The target was a DUF982 domain-containing protein from Mesorhizobium.

Target sequence: MKTDVSFDRPVSVALGPSKNVLVNVASANQAAEVLFTKWPNRRGPRHLEARKMVMAALEDLSQSAAARKAFVEAAEEADILVDAGDQ

Starting nanobody, numbered sequentially like the target: EVQLQESGGGLVQAGGSLRLSCAASGSTLSDYEVGWYRQAPGKQREVVAVIFSDGTTLYVDSVKGRFTISRDNAKNTVYLQMNSLKPEDTAVYYCNVHDEREPPDLEWGKGTLVTVSS

All structures and changes in binding described here were predicted by computation, and none was confirmed by measurement.

## Step 1: L58G, E102R and P103G

In the binder's CDR2, L58 rested against target M55 and A56. In CDR3, E102 had no stable partner and P103 grazed target N41. Together, L58G, E102R and P103G were predicted to be neutral for binding, and were not retained. The pose shifted, leaving G58 just within reach of target M55 and E59, and R102 and G103 brushing target R43. Binder Y37 gained contact with target T37, perhaps offsetting lost packing around target M55.

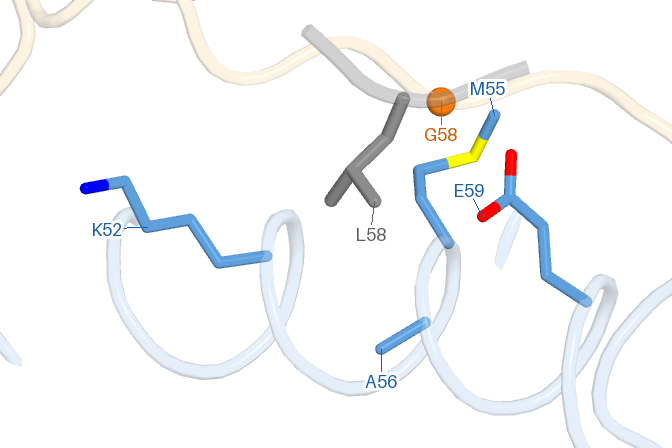
L58G beside target K52, M55, A56 and E59, with the old side chain gray, the new one orange and target residues blue. Dashes in these pictures mark polar contacts in a single prediction; a bond that most other predictions lack is treated as absent in the text.

## Step 2: Y59F, P104G and L106Q

Binder Y59 made a backbone hydrogen bond to target E59, P104 skimmed target R43, and L106 lay against target T37. Combining Y59F, P104G and L106Q gave a large predicted regression from the baseline. No reliable complex emerged. A more flexible, more polar CDR3 may have contributed, but the effects could not be separated.

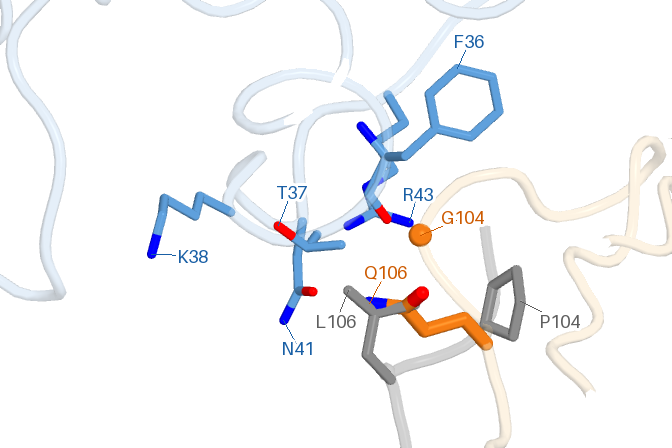
L106Q and P104G near target F36, T37, K38, N41 and R43.

## Step 3: F52L

The ring of binder F52, in CDR2, lay against target L48, R51 and K52. With F52L alone, predicted affinity worsened. Leucine found no lasting contact, the pose moved, and binder Y37 parted from target F36. The long stems of arginine and lysine offer nonpolar surface, which a broad ring probably covered better than a smaller, branched side chain.

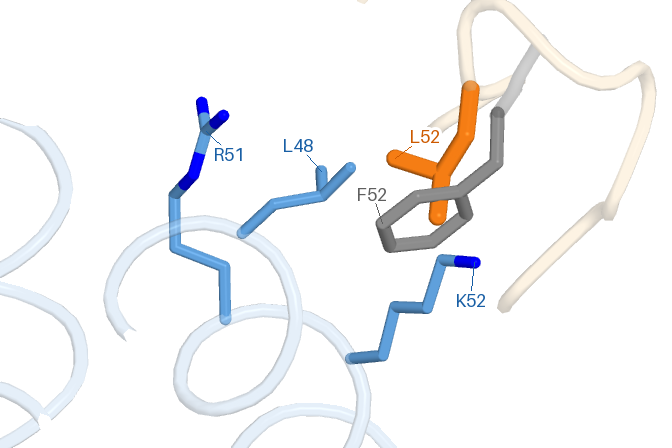
F52L beside target L48, R51 and K52.

## Step 4: E33H, P104V and L106I

Binder E33, in CDR1, formed a salt bridge with target R51, while P104 and L106 bordered target R43 and T37, respectively. E33H, P104V and L106I together were predicted to hurt binding severely. The variant could not be placed with confidence. Histidine lacks the negative charge that paired with arginine, a plausible cause that was not isolated here.

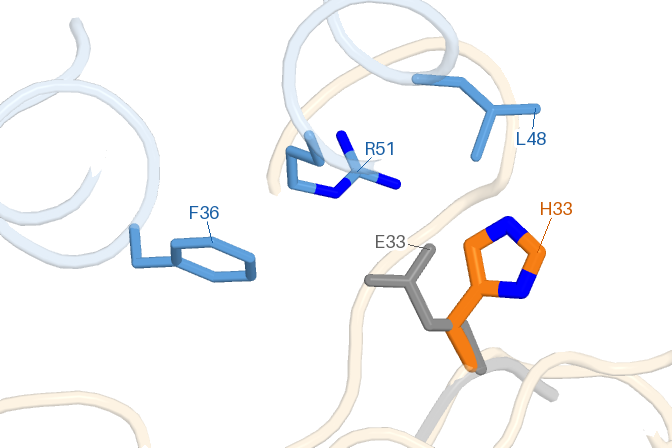
E33H near target F36, L48 and R51, with the variant laid onto the baseline pose.

## Step 5: L58G, H98F and P103L

Binder L58 covered target M55 and A56. In CDR3, H98 lightly met target F36 and R43, and P103 grazed target N41. L58G, H98F and P103L brought essentially no predicted change, and the baseline stood. F98 settled against target R43, H47 and R51, and L103 against target R43. These gains may have been cancelled by losses at target M55, which G58 only brushed and binder V47 and V50 no longer covered.

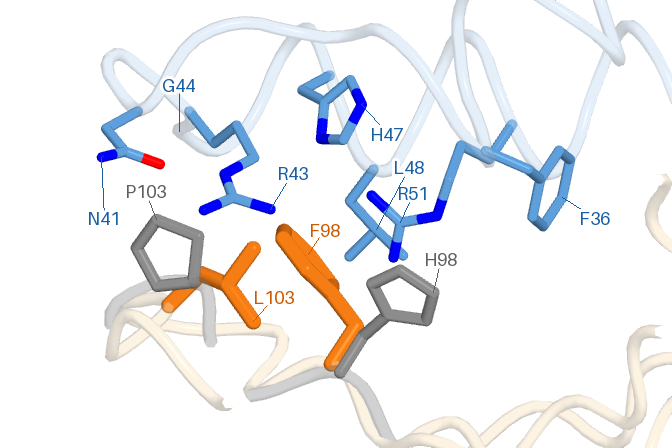
H98F and P103L near target F36, N41, R43, H47 and R51.

## Step 6: L58N, H98D and D105H

This step replaced binder L58, which contacted target M55 and A56; H98, at the edge of target F36 and R43; and D105, which had no consistent partner. With L58N, H98D and D105H, predicted affinity fell sharply. The modelled complex was too uncertain to show which polar replacement mattered.

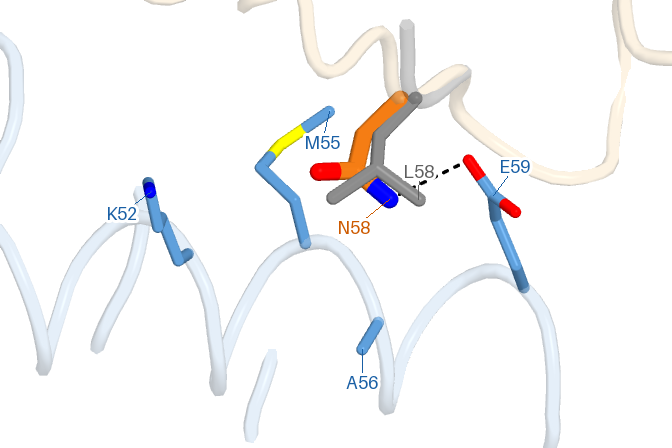
L58N beside target K52, M55, A56 and E59.

## Step 7: E33H, L58F and L106M

Binder E33 paired with target R51, while L58 and L106 supplied nonpolar contacts around target M55 and T37, respectively. The combination of E33H, L58F and L106M was predicted to be very damaging, and yielded no dependable pose. It shared the loss of the E33 charge with step 4, although either leucine substitution could also have contributed.

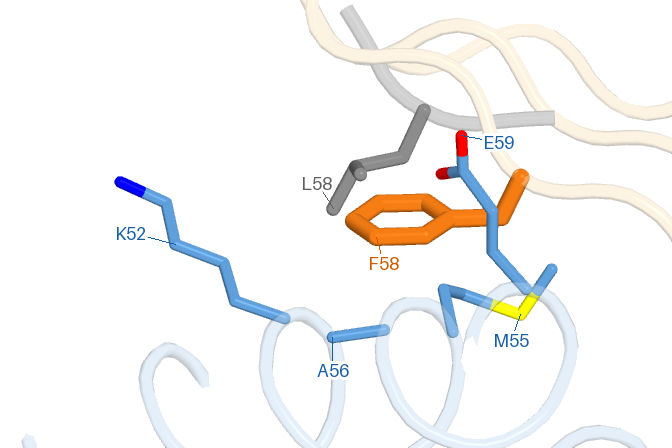
L58F beside target K52, M55, A56 and E59.

## Step 8: F52M, L58F and P103L

Binder F52 spanned target L48, R51 and K52, L58 met target M55 and A56, and P103 skimmed target N41. F52M, L58F and P103L produced a predicted regression from the baseline. M52 kept only target K52, F58 leaned on target K52 and M55, and L103 remained peripheral. Binder D54 lost its salt bridge to target K52. A ring at 58 apparently could not replace the one at 52.

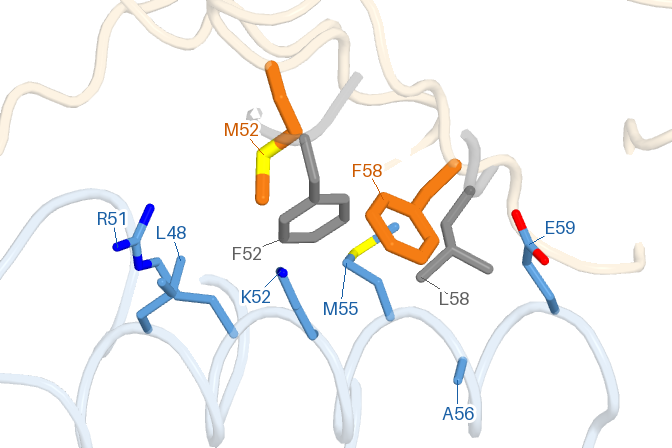
L58F and F52M near target L48, R51, K52, M55 and A56.

## Step 9: H98E

Binder H98 made only glancing contact with target F36 and R43. On introducing H98E, computed affinity declined. Glutamate nevertheless lay along target R43 and R51 and formed a salt bridge with the former, while binder Y59 lost its backbone hydrogen bond to target E59. The new ion pair may not have repaid the cost of removing water from a carboxylate.

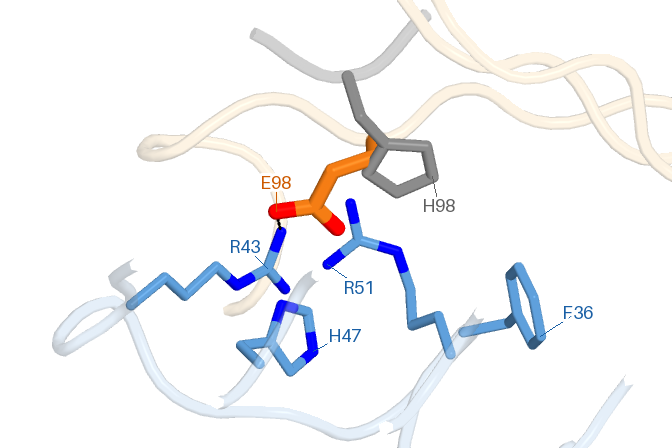
H98E among target F36, R43, H47 and R51.

## Step 10: F52Y

F52Y added a hydroxyl to the binder ring that contacted target L48, R51 and K52. The substitution was predicted to hurt binding greatly, and no credible bound arrangement remained. Aromatic character alone was therefore insufficient; the site may have lacked room or a hydrogen-bonding partner for the hydroxyl.

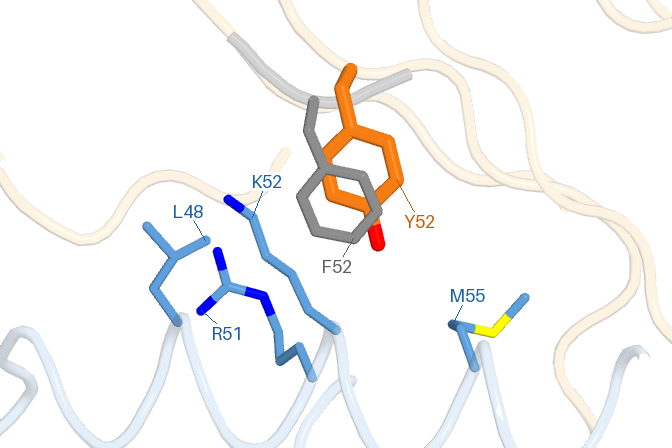
F52Y beside target L48, R51, K52 and M55.

## Step 11: F52L, D54L and Y59F

Within CDR2, F52 lay across target L48, R51 and K52, D54 formed a salt bridge with target K52, and Y59 bonded through its backbone to target E59. F52L, D54L and Y59F fell far below the baseline in prediction, with no trustworthy pose. The loss exceeded that of F52L alone, possibly because target K52 was deprived of both its ring and its charged partner.

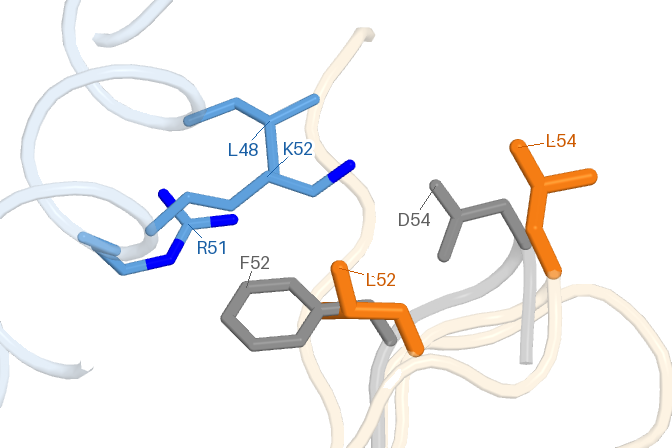
F52L and D54L near target L48, R51 and K52, with the variant laid onto the baseline pose.

## Step 12: P104V

Binder P104, in CDR3, only skimmed target R43. With P104V, predicted affinity improved, and this variant became the baseline. Valine made no persistent target contact, but binder Y37 gained packing against target T37, and H98 now engaged the target more closely. The benefit was probably indirect, with release of proline's backbone constraint letting the loop settle differently.

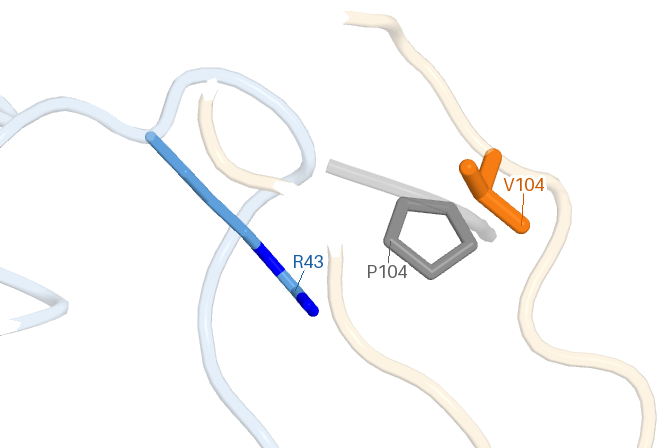
P104V near target R43.

## Step 13: E33I, L58G and H98F

In this baseline, binder E33 both lay against target R51 and paired with its charge, and L58 covered target M55 and A56. Binder H98 contacted target F36 and R51 and hydrogen-bonded to target R43. E33I, L58G and H98F were predicted to weaken binding drastically, leaving the pose unresolved. L58G and H98F had been tolerated together in step 5, so loss of the acid at 33 was the likeliest cause.

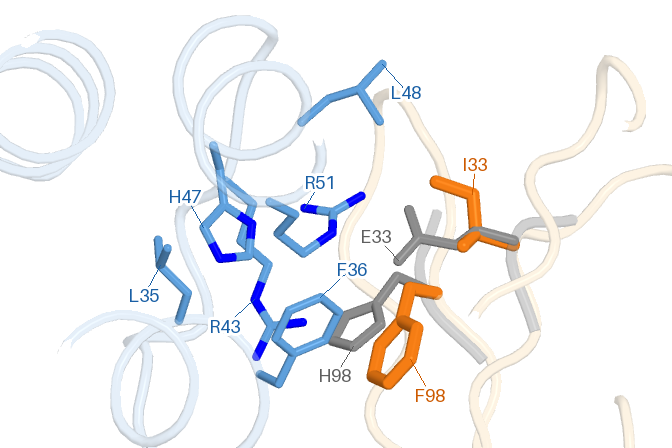
H98F and E33I near target F36, R43, H47 and R51, with the variant laid onto the baseline pose.

## Step 14: H98F

H98F was next tested alone, replacing the binder histidine that touched target F36 and R51 and hydrogen-bonded to target R43. The prediction was a regression from the baseline. F98 lay against target R43, H47 and R51, and binder E100 gained a salt bridge to target R51. However, the histidine's hydrogen bond disappeared, binder Y37 left target T37, and binder F52 left target L48. In this setting, those losses apparently outweighed the gains.

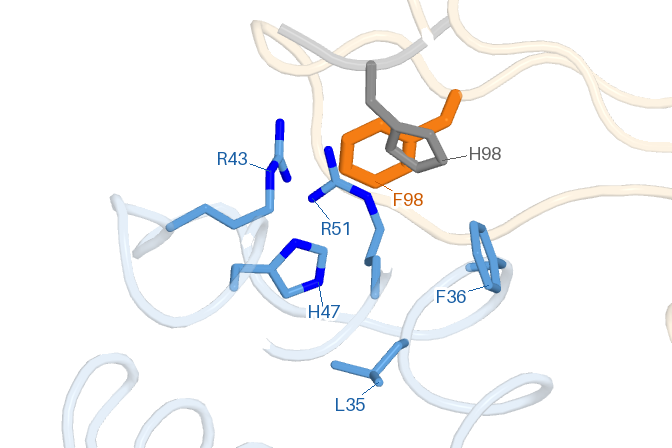
H98F among target L35, F36, R43, H47 and R51.

## Step 15: S53A, L58G and H98F

Binder S53, in CDR2, had no regular target contact, L58 rested on target M55 and A56, and H98 engaged target F36, R43 and R51. With S53A, L58G and H98F, predicted affinity rose greatly, and all three joined P104V in the baseline.

The pose shifted. A53 remained out of contact, G58 grazed target M55, and F98 lay against target R51. Binder F52 exchanged target L48 for M55, which binder V47 and V50 released, and binder Q44 gained a hydrogen bond to target K38. Removing the leucine may have let CDR2 reseat around target M55. The contacts did not fully explain the gain, however, and no single substitution could be credited, particularly as H98F alone had been unfavorable.

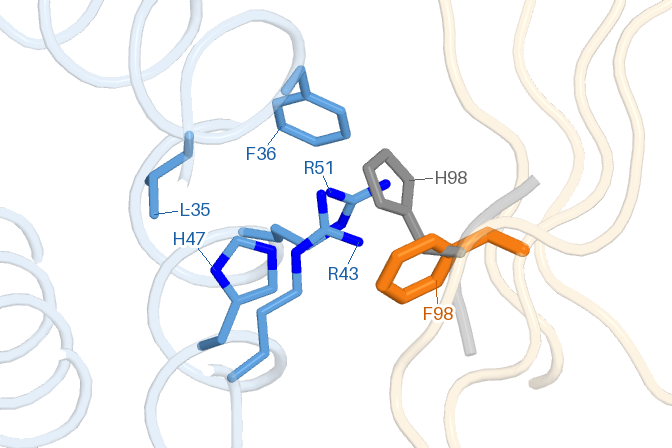
H98F, from the three-substitution variant, near target L35, F36, R43, H47 and R51.

## Step 16: E33D

E33D shortened the binder side chain that formed a salt bridge with target R51, while preserving its charge. The substitution was predicted to hurt binding badly. The bridge survived, but the pose moved. Despite new contacts elsewhere, binder Q44 lost its hydrogen bond to target K38 and binder V47 left target F36. The shorter acid may have reached the arginine only by displacing the binder.

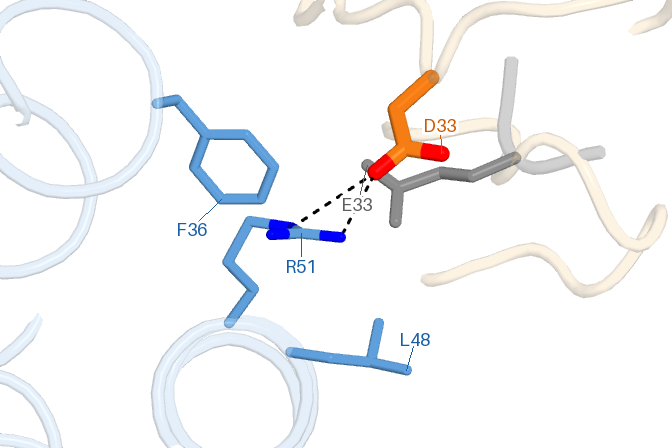
E33D near target F36, L48 and R51.

## Step 17: F52W, D54S and G58N

Binder F52 now contacted target R51, K52 and M55, D54 paired with target K52, and G58 just reached target M55. F52W, D54S and G58N gave a large predicted regression from the baseline. W52 extended to target L48, and N58 met target M55 and hydrogen-bonded to target E59. S54, however, had no lasting partner, and binder D61 lost its hydrogen bond to target N29. The added contacts apparently did not compensate for these losses or for possible crowding.

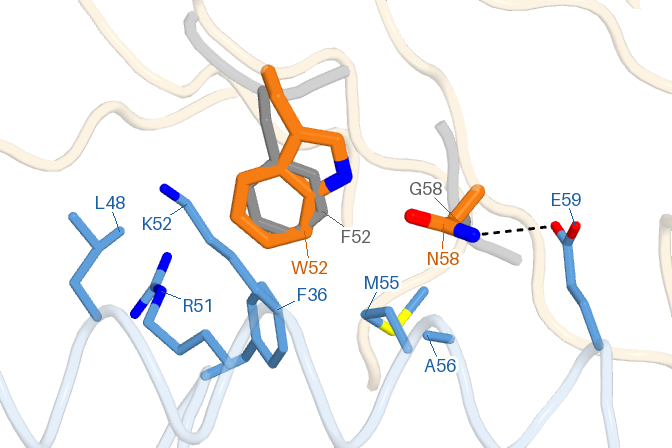
F52W and G58N near target L48, R51, K52, M55 and E59.

## What the predictions favor

The best design came from step 15. It carried S53A, L58G, H98F and P104V, had a confidently modelled interface, and was predicted to bind far better than the starting nanobody.

Final sequence: EVQLQESGGGLVQAGGSLRLSCAASGSTLSDYEVGWYRQAPGKQREVVAVIFADGTTGYVDSVKGRFTISRDNAKNTVYLQMNSLKPEDTAVYYCNVFDEREPVDLEWGKGTLVTVSS

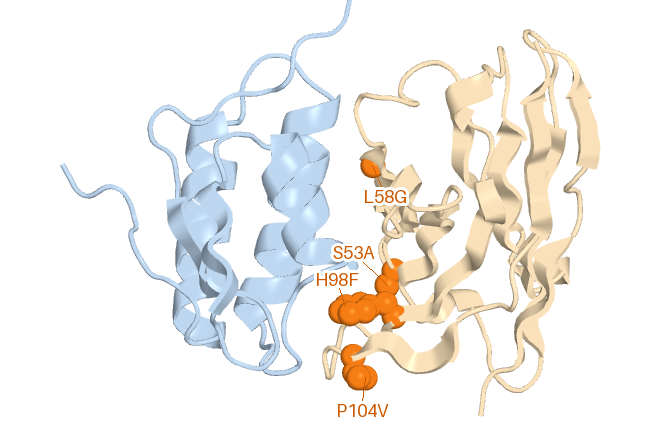
The whole final complex, with the target pale blue, the binder pale orange and side chains that differ from the start as orange spheres.

The predictions favored a binder that met target R51 and K52 with both acids and a nonpolar ring. Binder position 33 called for glutamate, whose length seemed to matter as well as its charge. Position 52 called for phenylalanine, lying across target R51, K52 and M55; every variant with a smaller, larger or hydroxylated replacement fared worse. Aspartate at binder 54 paired with target K52 and appeared worth keeping, although it was never substituted alone.

The nanobody framework supplied much of the remaining interface. Its nonpolar surface at Y37 and V47, together with V50 in CDR2, covered target F36, while binder Q44 and D61 hydrogen-bonded to target K38 and N29, respectively. These positions were not varied.

In CDR3, valine was favored over proline at 104, and binder D105 paired with target R43 in the final model. Phenylalanine at binder 98 was favorable only as part of a set with alanine at 53 and glycine at 58. The predictions argued against disturbing binder E33 or F52, against placing an acid at 98 merely because target arginines lay nearby, and against assuming that added contacts would strengthen binding.